# Side-chain swaps in a minibinder designed against YjmC

The target was the bacterial putative oxidoreductase YjmC, modelled with this sequence: MQRYSKSQLYSLVEKMFLKAGCSTENAATVASMLIAAEMRGIPSHGLMRIKDYIGLWQKGRMNMSPDLKIVHETPSTATVDGDLAPGMVAGKFAMELAIRKAEQVGSGWVAVRNSNHFGIAGFYTMMAAEHDMIGFAMTNANALVAPTFSTDRMLGTNPIAFTIPGKEEPAFTADFATTPIARGKLELMEKQGKESPQGFVQDAEGNSTTDPSVLRRGGAILPLGGDYEHASHKGYCLGAMVDILSAVLAGANFGPFVPPQVAYLDPKPGAPGAGLGHFFGAIRIDGFRPVDEVKEYMDLWIRTFRQSKAAEGRERVIIPGEPEIAREKEYLRDGIPVVPQVWQELVATAGSLGLSEEELLG

The starting design was a 77-residue minibinder: SDEFIDTVFDLLDQSGYEIDYYELEKYIRSYDDPEELKEYLESVFEYVLNGEEHKDILDEALEFLDDDKIEDYIENK

The predicted pose of the binder on its target:
Amino acid sequence: MQRYSKSQLYSLVEKMFLKAGCSTENAATVASMLIAAEMRGIPSHGLMRIKDYIGLWQKGRMNMSPDLKIVHETPSTATVDGDLAPGMVAGKFAMELAIRKAEQVGSGWVAVRNSNHFGIAGFYTMMAAEHDMIGFAMTNANALVAPTFSTDRMLGTNPIAFTIPGKEEPAFTADFATTPIARGKLELMEKQGKESPQGFVQDAEGNSTTDPSVLRRGGAILPLGGDYEHASHKGYCLGAMVDILSAVLAGANFGPFVPPQVAYLDPKPGAPGAGLGHFFGAIRIDGFRPVDEVKEYMDLWIRTFRQSKAAEGRERVIIPGEPEIAREKEYLRDGIPVVPQVWQELVATAGSLGLSEEELLG
Amino acid sequence: SDEFIDTVFDLLDQSGYEIDYYELEKYIRSYDDPEELKEYLESVFEYVLNGEEHKDILDEALEFLDDDKIEDYIENK
Repeated sequence: MQRYSKSQLYSLVEKMFLKAGCSTENAATVASMLIAAEMRGIPSHGLMRIKDYIGLWQKGRMNMSPDLKIVHETPSTATVDGDLAPGMVAGKFAMELAIRKAEQVGSGWVAVRNSNHFGIAGFYTMMAAEHDMIGFAMTNANALVAPTFSTDRMLGTNPIAFTIPGKEEPAFTADFATTPIARGKLELMEKQGKESPQGFVQDAEGNSTTDPSVLRRGGAILPLGGDYEHASHKGYCLGAMVDILSAVLAGANFGPFVPPQVAYLDPKPGAPGAGLGHFFGAIRIDGFRPVDEVKEYMDLWIRTFRQSKAAEGRERVIIPGEPEIAREKEYLRDGIPVVPQVWQELVATAGSLGLSEEELLG
Repeated sequence: SDEFIDTVFDLLDQSGYEIDYYELEKYIRSYDDPEELKEYLESVFEYVLNGEEHKDILDEALEFLDDDKIEDYIENK
């Protein structure tokens, strides 16, 4: 497996998005988010997304020269129209707006419509933490998950991210889907002849199963929690709240109307909203106590939880964000591993933009 | 027929690109007009099989999408 430096891959992504018509600033934003995902060990939201984004742009579904607009505003809230921007371009704009409002009035909350896939939600919450704020980020996604008691796919993976800074300790960053598993992992299990864990999928009749192939035959992913006996209705509530905050507030497409974020599937005509939706929040931590008192207490929280006794067979309790920081240190030292298949797709996509492999690396 | 869709999926699977075949099958089956289905599938093949390493497979896929095969699928679905 070939490894590439962070700076190599960052420059590569910038070149590709400049060729797709991004401004220098927007190409840097796309590169920042995608390489942050790679550096943090989340390749599903890194380089492999570039084929999807370029394909959407080529079909007129992603606008590389957007005119982002604040369409509704109060001192602490706003709605932004993303103009079909790459989601990280709209998301950076919206989180910066939330941060500015928080600076002025204590908290800022921004909903986005008419957007696209925005990568990892933690990217945006960590922006707020750099300003001594709690950050929130959410997005809806195309429907894969059945509500509790339904057989219909009505909700996406619908992640929730939350970050709060420490003083000496790294920030606490939670970034999780409201589902037990991603589609791609289920497909890998199917190809390997493996069963999925109980409580991750249901068949077309709504019965929980360990057969990952049911997803190809009208099945669905279950909410976080699994089946009803294991409290799937709570995971359904979380996913539904994400969909409402991300879409209903802004006028984006909700639930089953969320457009597919791949170029080979067309959006349904007559959808009631505009594009993909996002929701961002920033809260000043000094709104509750002096900033250093909060951050010192956050350090104590982190150390207290990290020191809790690990169960037999486990090394230690994990503070959310720690594995990603460890991966970032490793990749900064050793380079980012890129699977050969992903590299081949990247070179082919670059070729469609008129860039050779040598130009990508040069 | 299932054979037509199976062949389309077999050709696409040679790309190694991750595809939501459940949704793709629903889209394929939703078409009633042979010309619209042909145009759609040609665009999918061209997008998915876009690298030089896939050129021969892309040519095979585009030849598979002749008018007779598409019309036969539509009539018998």

The site centred on a target loop containing A263, Y264, L265 and D266. Around it lay a helix bearing K51, D52, G55 and K59, an arginine-rich patch comprising R153, R183, R216 and R217, and a helix bearing Q341, Q344, E345 and A348.

None of these binders was made or assayed; structures and binding effects alike are predictions. Each step applied two swaps to the working design, the best binder so far. Swapped positions always belong to the binder, and their contact partners to the target.

## 1. Y17→F and Y21→M

The binder's loop residue Y17 lay against target K51 and Y264 and hydrogen-bonded to D52, while Y21, in helix 2, rested on R216. Against the starting design, the variant lost heavily on predicted affinity and was dropped.

F17 touched K51 and E345 but lost D52 and Y264, and M21 only grazed E187. Removing the hydroxyl that bonded D52, or the ring beside R216, could explain the loss.

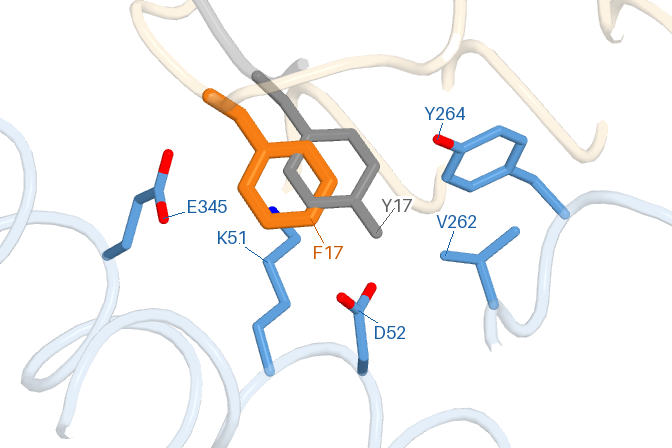
Y17→F, with the old side chain gray, the new one orange, and target residues including K51, D52, Y264 and E345 blue. In every panel, a dashed line is a polar contact in that particular model; the text follows the consensus of the predictions, so the two can differ.

## 2. Y27→K and Y47→F

Y27, in helix 2, contacted target L265 and D266, bonding to the latter's backbone. Y47, in helix 3, lay against K51, G55, A263 and Y264 and hydrogen-bonded with K51. The swaps were predicted to help binding, and both entered the working design.

K27 formed a salt bridge with D266. F47 gave up Y264 and the bond to K51's backbone but kept its other contacts, and the backbone of binder V48 now bonded to K51. The new charge pair may have supplied the gain, although neither swap was tried alone.

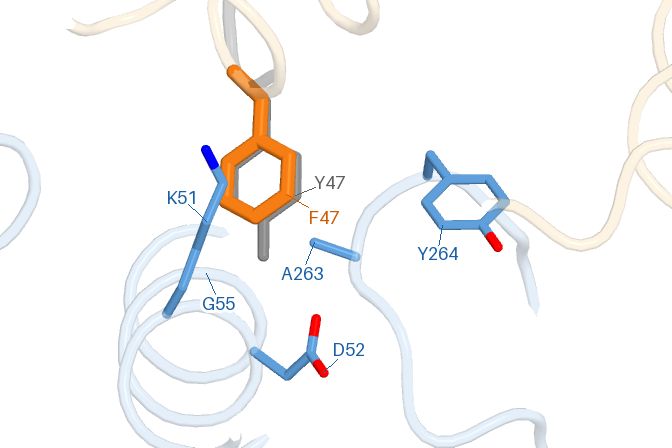
Y47→F beside target K51, G55, A263 and Y264.

## 3. E23→D and N50→R

E23, in helix 2, touched target L265, and the loop residue N50 hydrogen-bonded to K51. This form was predicted to grip the target about as tightly as the working design and was not adopted.

D23 still reached L265. R50 left K51 to bond with Q58 and S352 and lie against A348, perhaps an even trade.

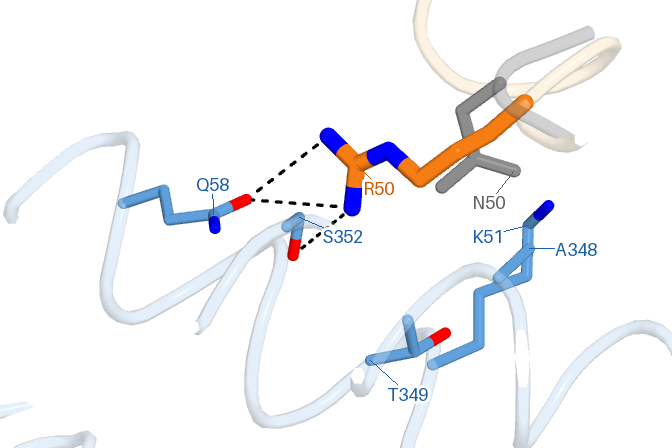
N50→R with target K51, Q58, A348 and S352.

## 4. Y40→N and V48→I

In helix 3, Y40 hydrogen-bonded to the backbone of target Y264, and V48's backbone bonded to K51. The swaps left modelled binding essentially as it was, so the working design stood.

N40 made no lasting contact, but I48 kept the K51 bond and added packing against Y264, whose backbone now bonded to binder K27. These gains may have offset the missing tyrosine.

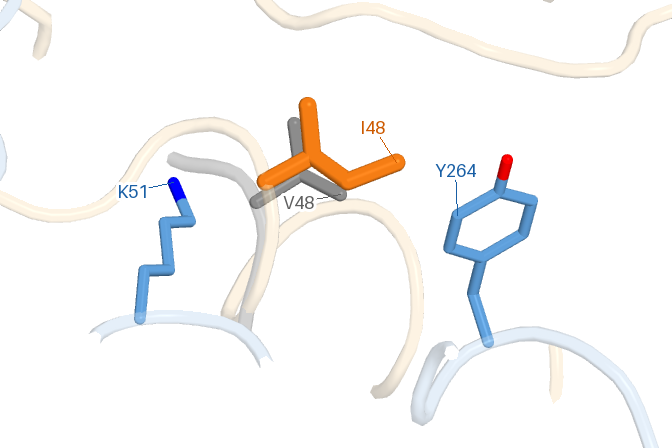
V48→I near target K51 and Y264.

## 5. G16→W and E23→Q

The loop residue G16 bonded through its backbone to target Q341, and E23 touched L265. Judged against the working design, the variant's predicted hold was neither clearly firmer nor looser, and neither swap was kept.

W16 leaned on Q341 instead of bonding to it, and the backbone of binder Y17 gained a bond to E345. Q23 retained L265, suggesting that this contact needed no negative charge.

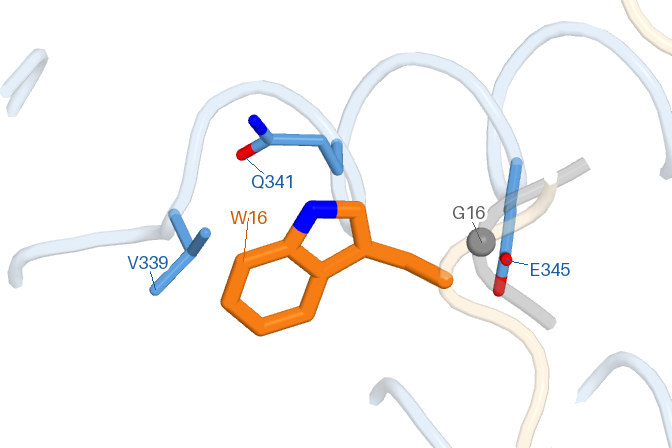
G16→W with target V339, Q341 and E345.

## 6. Y17→R and F47→D

Y17 bonded to target D52 and lay against K51 and Y264, while F47 covered K51, G55 and A263. In this variant, predicted recognition of the target was far poorer, and it was discarded.

R17 formed salt bridges with D52 and E345 but sat near the like-charged K51. D47 paired with K51 but lost the ring's packing, and binder G16 and V48 lost their backbone bonds to the target. Charge pairs apparently could not replace the aromatic contacts.

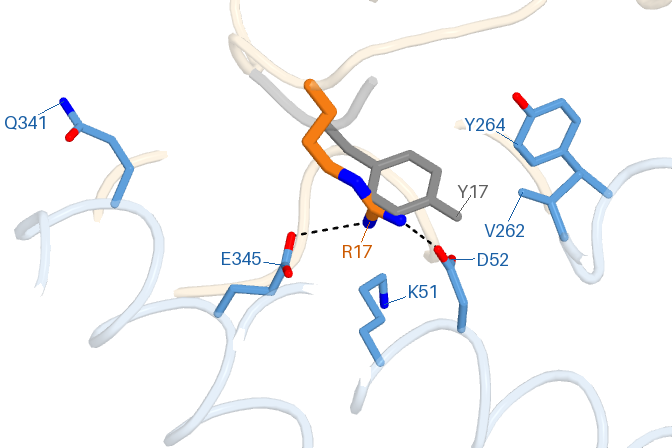
Y17→R among target K51, D52, Y264 and E345.

## 7. E18→K and F47→H

The loop residue E18 formed a salt bridge with target R183, albeit close to the acidic E187. F47 covered K51, G55 and A263. The variant lost to the working design on predicted affinity and was set aside.

K18 gave up R183 and merely brushed E187 and Y264, while H47 lost G55. Either the broken bridge or the smaller, more polar ring could have been responsible.

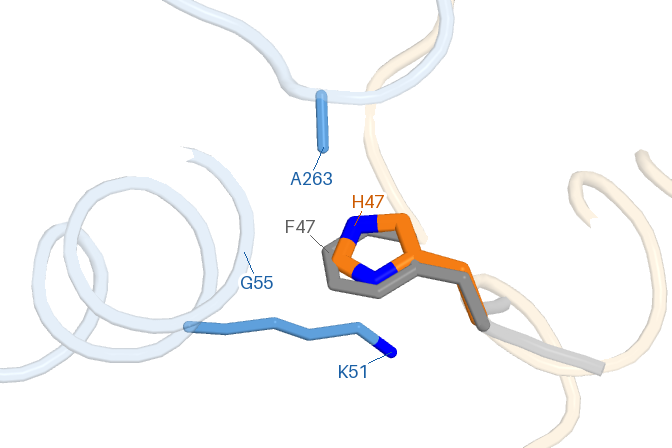
F47→H beside target K51, G55 and A263.

## 8. K27→W and N50→D

K27 paired with target D266, and N50 bonded to K51. The swaps hindered binding in the model and were not retained.

W27 lay against L265 and D266 and bonded to the D266 backbone, much as the original tyrosine had. D50 bridged to K51 and touched A348, while binder V48 lost its K51 bond. Read alongside step 2, this suggested that D266 was better met by a positive charge than by a ring.

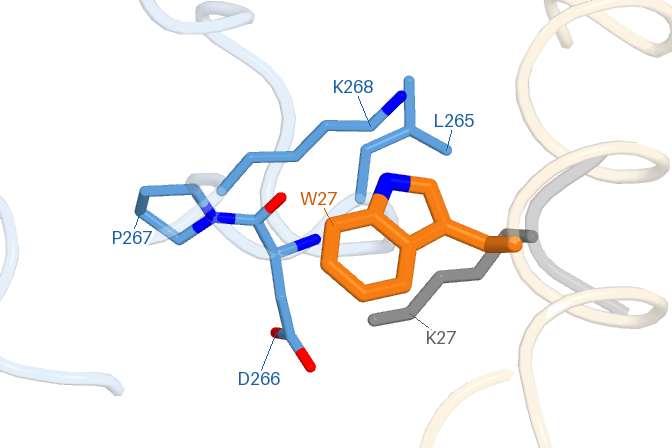
K27→W near target L265 and D266.

## 9. E18→Y and F47→I

E18 bridged to target R183, and F47 spanned K51, G55 and A263. This form was predicted to grip the target less tightly, leaving the working design in place.

Y18 traded R183 for contact with E187. I47 touched A263 and Y264 but no longer lay against K51 or G55, although binder S43 gained a bond to K59. As in step 7, the missing bridge and missing phenyl ring were both plausible causes.

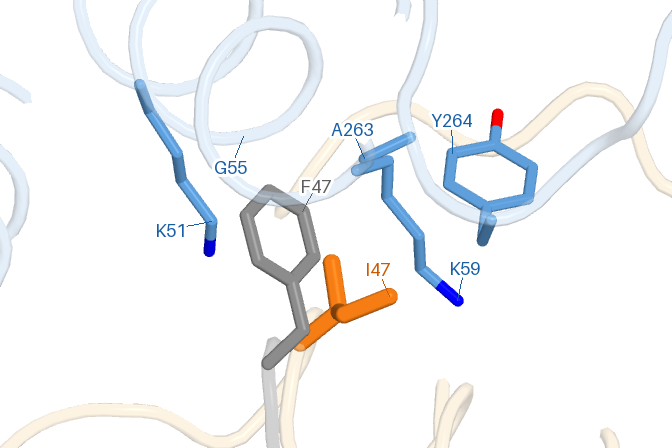
F47→I with target K51, G55, A263 and Y264.

## 10. Y22→D and V44→A

Y22, in helix 2, nestled against target R153, R216, R217 and G218, while V44, in helix 3, touched Y264. The computed effect was to weaken binding greatly, and both swaps were rejected.

D22 formed salt bridges with R153 and R183 and touched L215, but left the R216–G218 stretch. A44 scarcely reached Y264. Lost packing at one or both positions probably outweighed the added charge attraction.

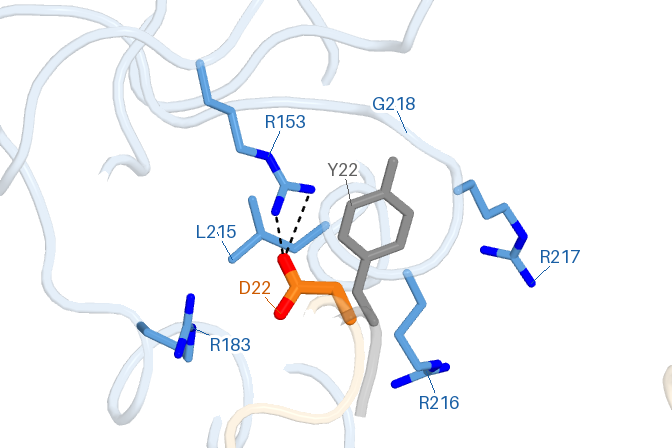
Y22→D amid target R153, R183 and L215–G218.

## 11. L24→W and E53→V

L24, in helix 2, only skimmed target Y264 and L265, and E53, in helix 4, hardly reached Q344. The variant's predicted hold was looser than that of the working design, which was retained.

Both new side chains settled against those same neighbours, and binder S15 gained a backbone bond to Q341. Binder N50 lost its K51 bond, but that had been tolerated in step 3, so the contacts did not readily explain the result.

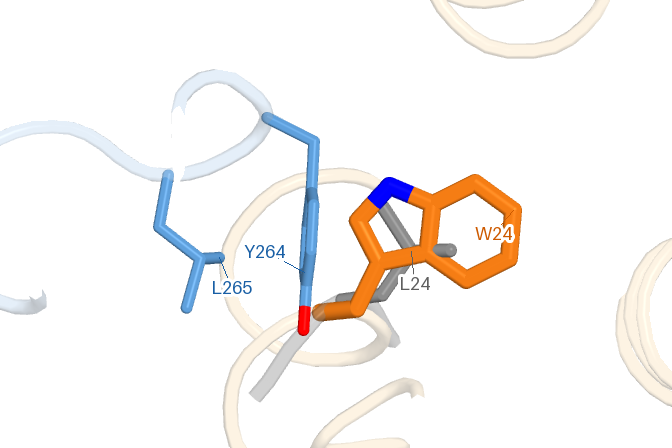
L24→W beside target Y264 and L265.

## 12. S43→F and G51→I

S43, in helix 3, made only glancing contact with target K59, as did the binder's loop residue G51 with A348. Predicted recognition of the target was better, and this variant became the working design.

F43 lay against K59, A263 and Y264, and I51 against Q344 and E345. Elsewhere, binder D13 gained a salt bridge to R216, and binder S15 and E53 bonded to Q341 and Q344, respectively. Binder G16 lost its Q341 bond and V44 its Y264 contact. Filling underused space with hydrophobic side chains probably helped, though the two contributions could not be separated.

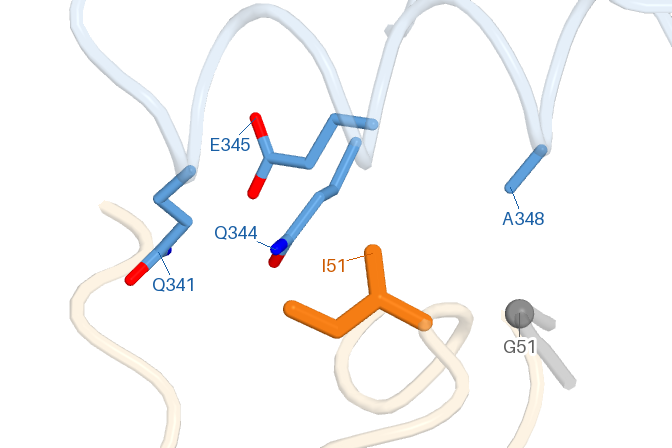
G51→I with target Q341, Q344, E345 and A348.

## 13. D13→Y and F47→E

D13, in helix 1, paired with target R216, and F47 still covered K51, G55 and A263. Against the new working design, the variant lost heavily on predicted affinity and was dropped.

Y13 touched K191 instead of R216, and E47 kept only its backbone bond to K51. As in step 6, an acid seemed a poor substitute for F47, though the broken salt bridge may also have mattered.

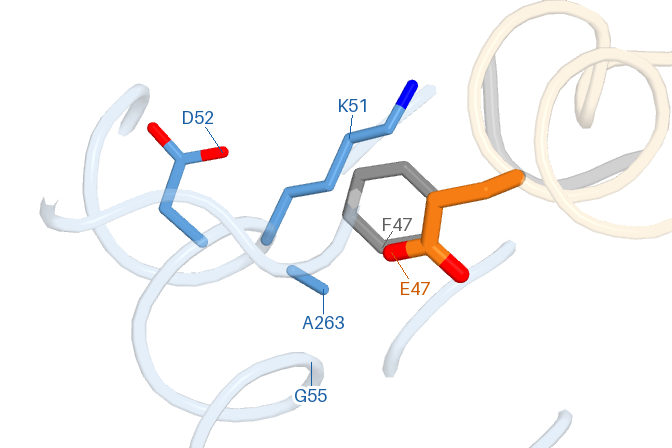
F47→E near target K51, D52, G55 and A263.

## 14. Y17→K and Y22→H

Y17 bonded to target D52 and touched K51 and Y264, while Y22 rested on R153, R217 and G218. The swaps were predicted to hinder binding and were not kept.

K17 bridged to E345 but lost D52 and Y264 and sat near the positive K51. H22 lost R217. Both replacements seemed to fit their surroundings less fully than tyrosine.

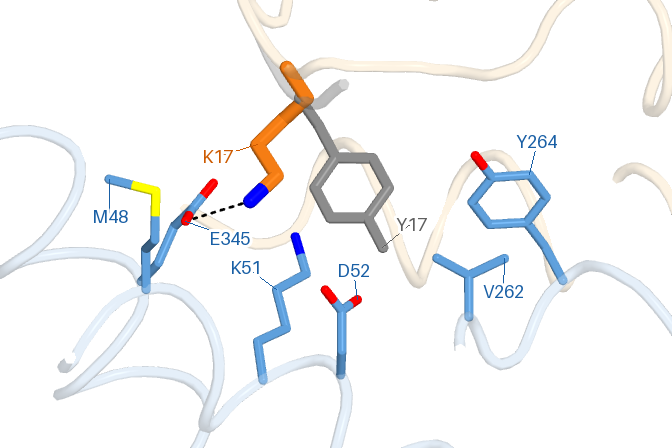
Y17→K among target K51, D52, Y264 and E345.

## What the target favored

The best design came from step 12 and carried Y27→K, S43→F, Y47→F and G51→I. It had a confidently modelled interface and was predicted to bind far better than the start.

Its sequence was: SDEFIDTVFDLLDQSGYEIDYYELEKKIRSYDDPEELKEYLEFVFEFVLNIEEHKDILDEALEFLDDDKIEDYIENK

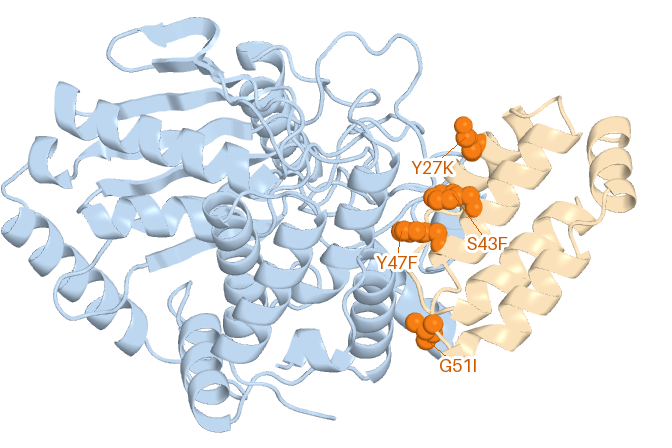
The final complex, with the target pale blue, the binder pale orange and side chains that differ from the start as orange spheres.

Because swaps came in pairs, preferences at single positions remained inferences. The predictions favored an aromatic framework on the binder: tyrosine at 17 to meet target D52 and Y264, tyrosine at 22 against the arginine patch, and phenylalanine at 47 across K51, G55 and A263. They also favored hydrophobic bulk at binder positions 43 and 51, lysine at 27 opposite target D266, and acids at 13 and 18 opposite R216 and R183.

Binder positions 16, 23, 40, 48 and 50 tolerated some change. The predictions argued against replacing the rings at 17, 22 or 47 with charged side chains, even where salt bridges formed, and against assuming that extra packing, as at 24 and 53, would always help.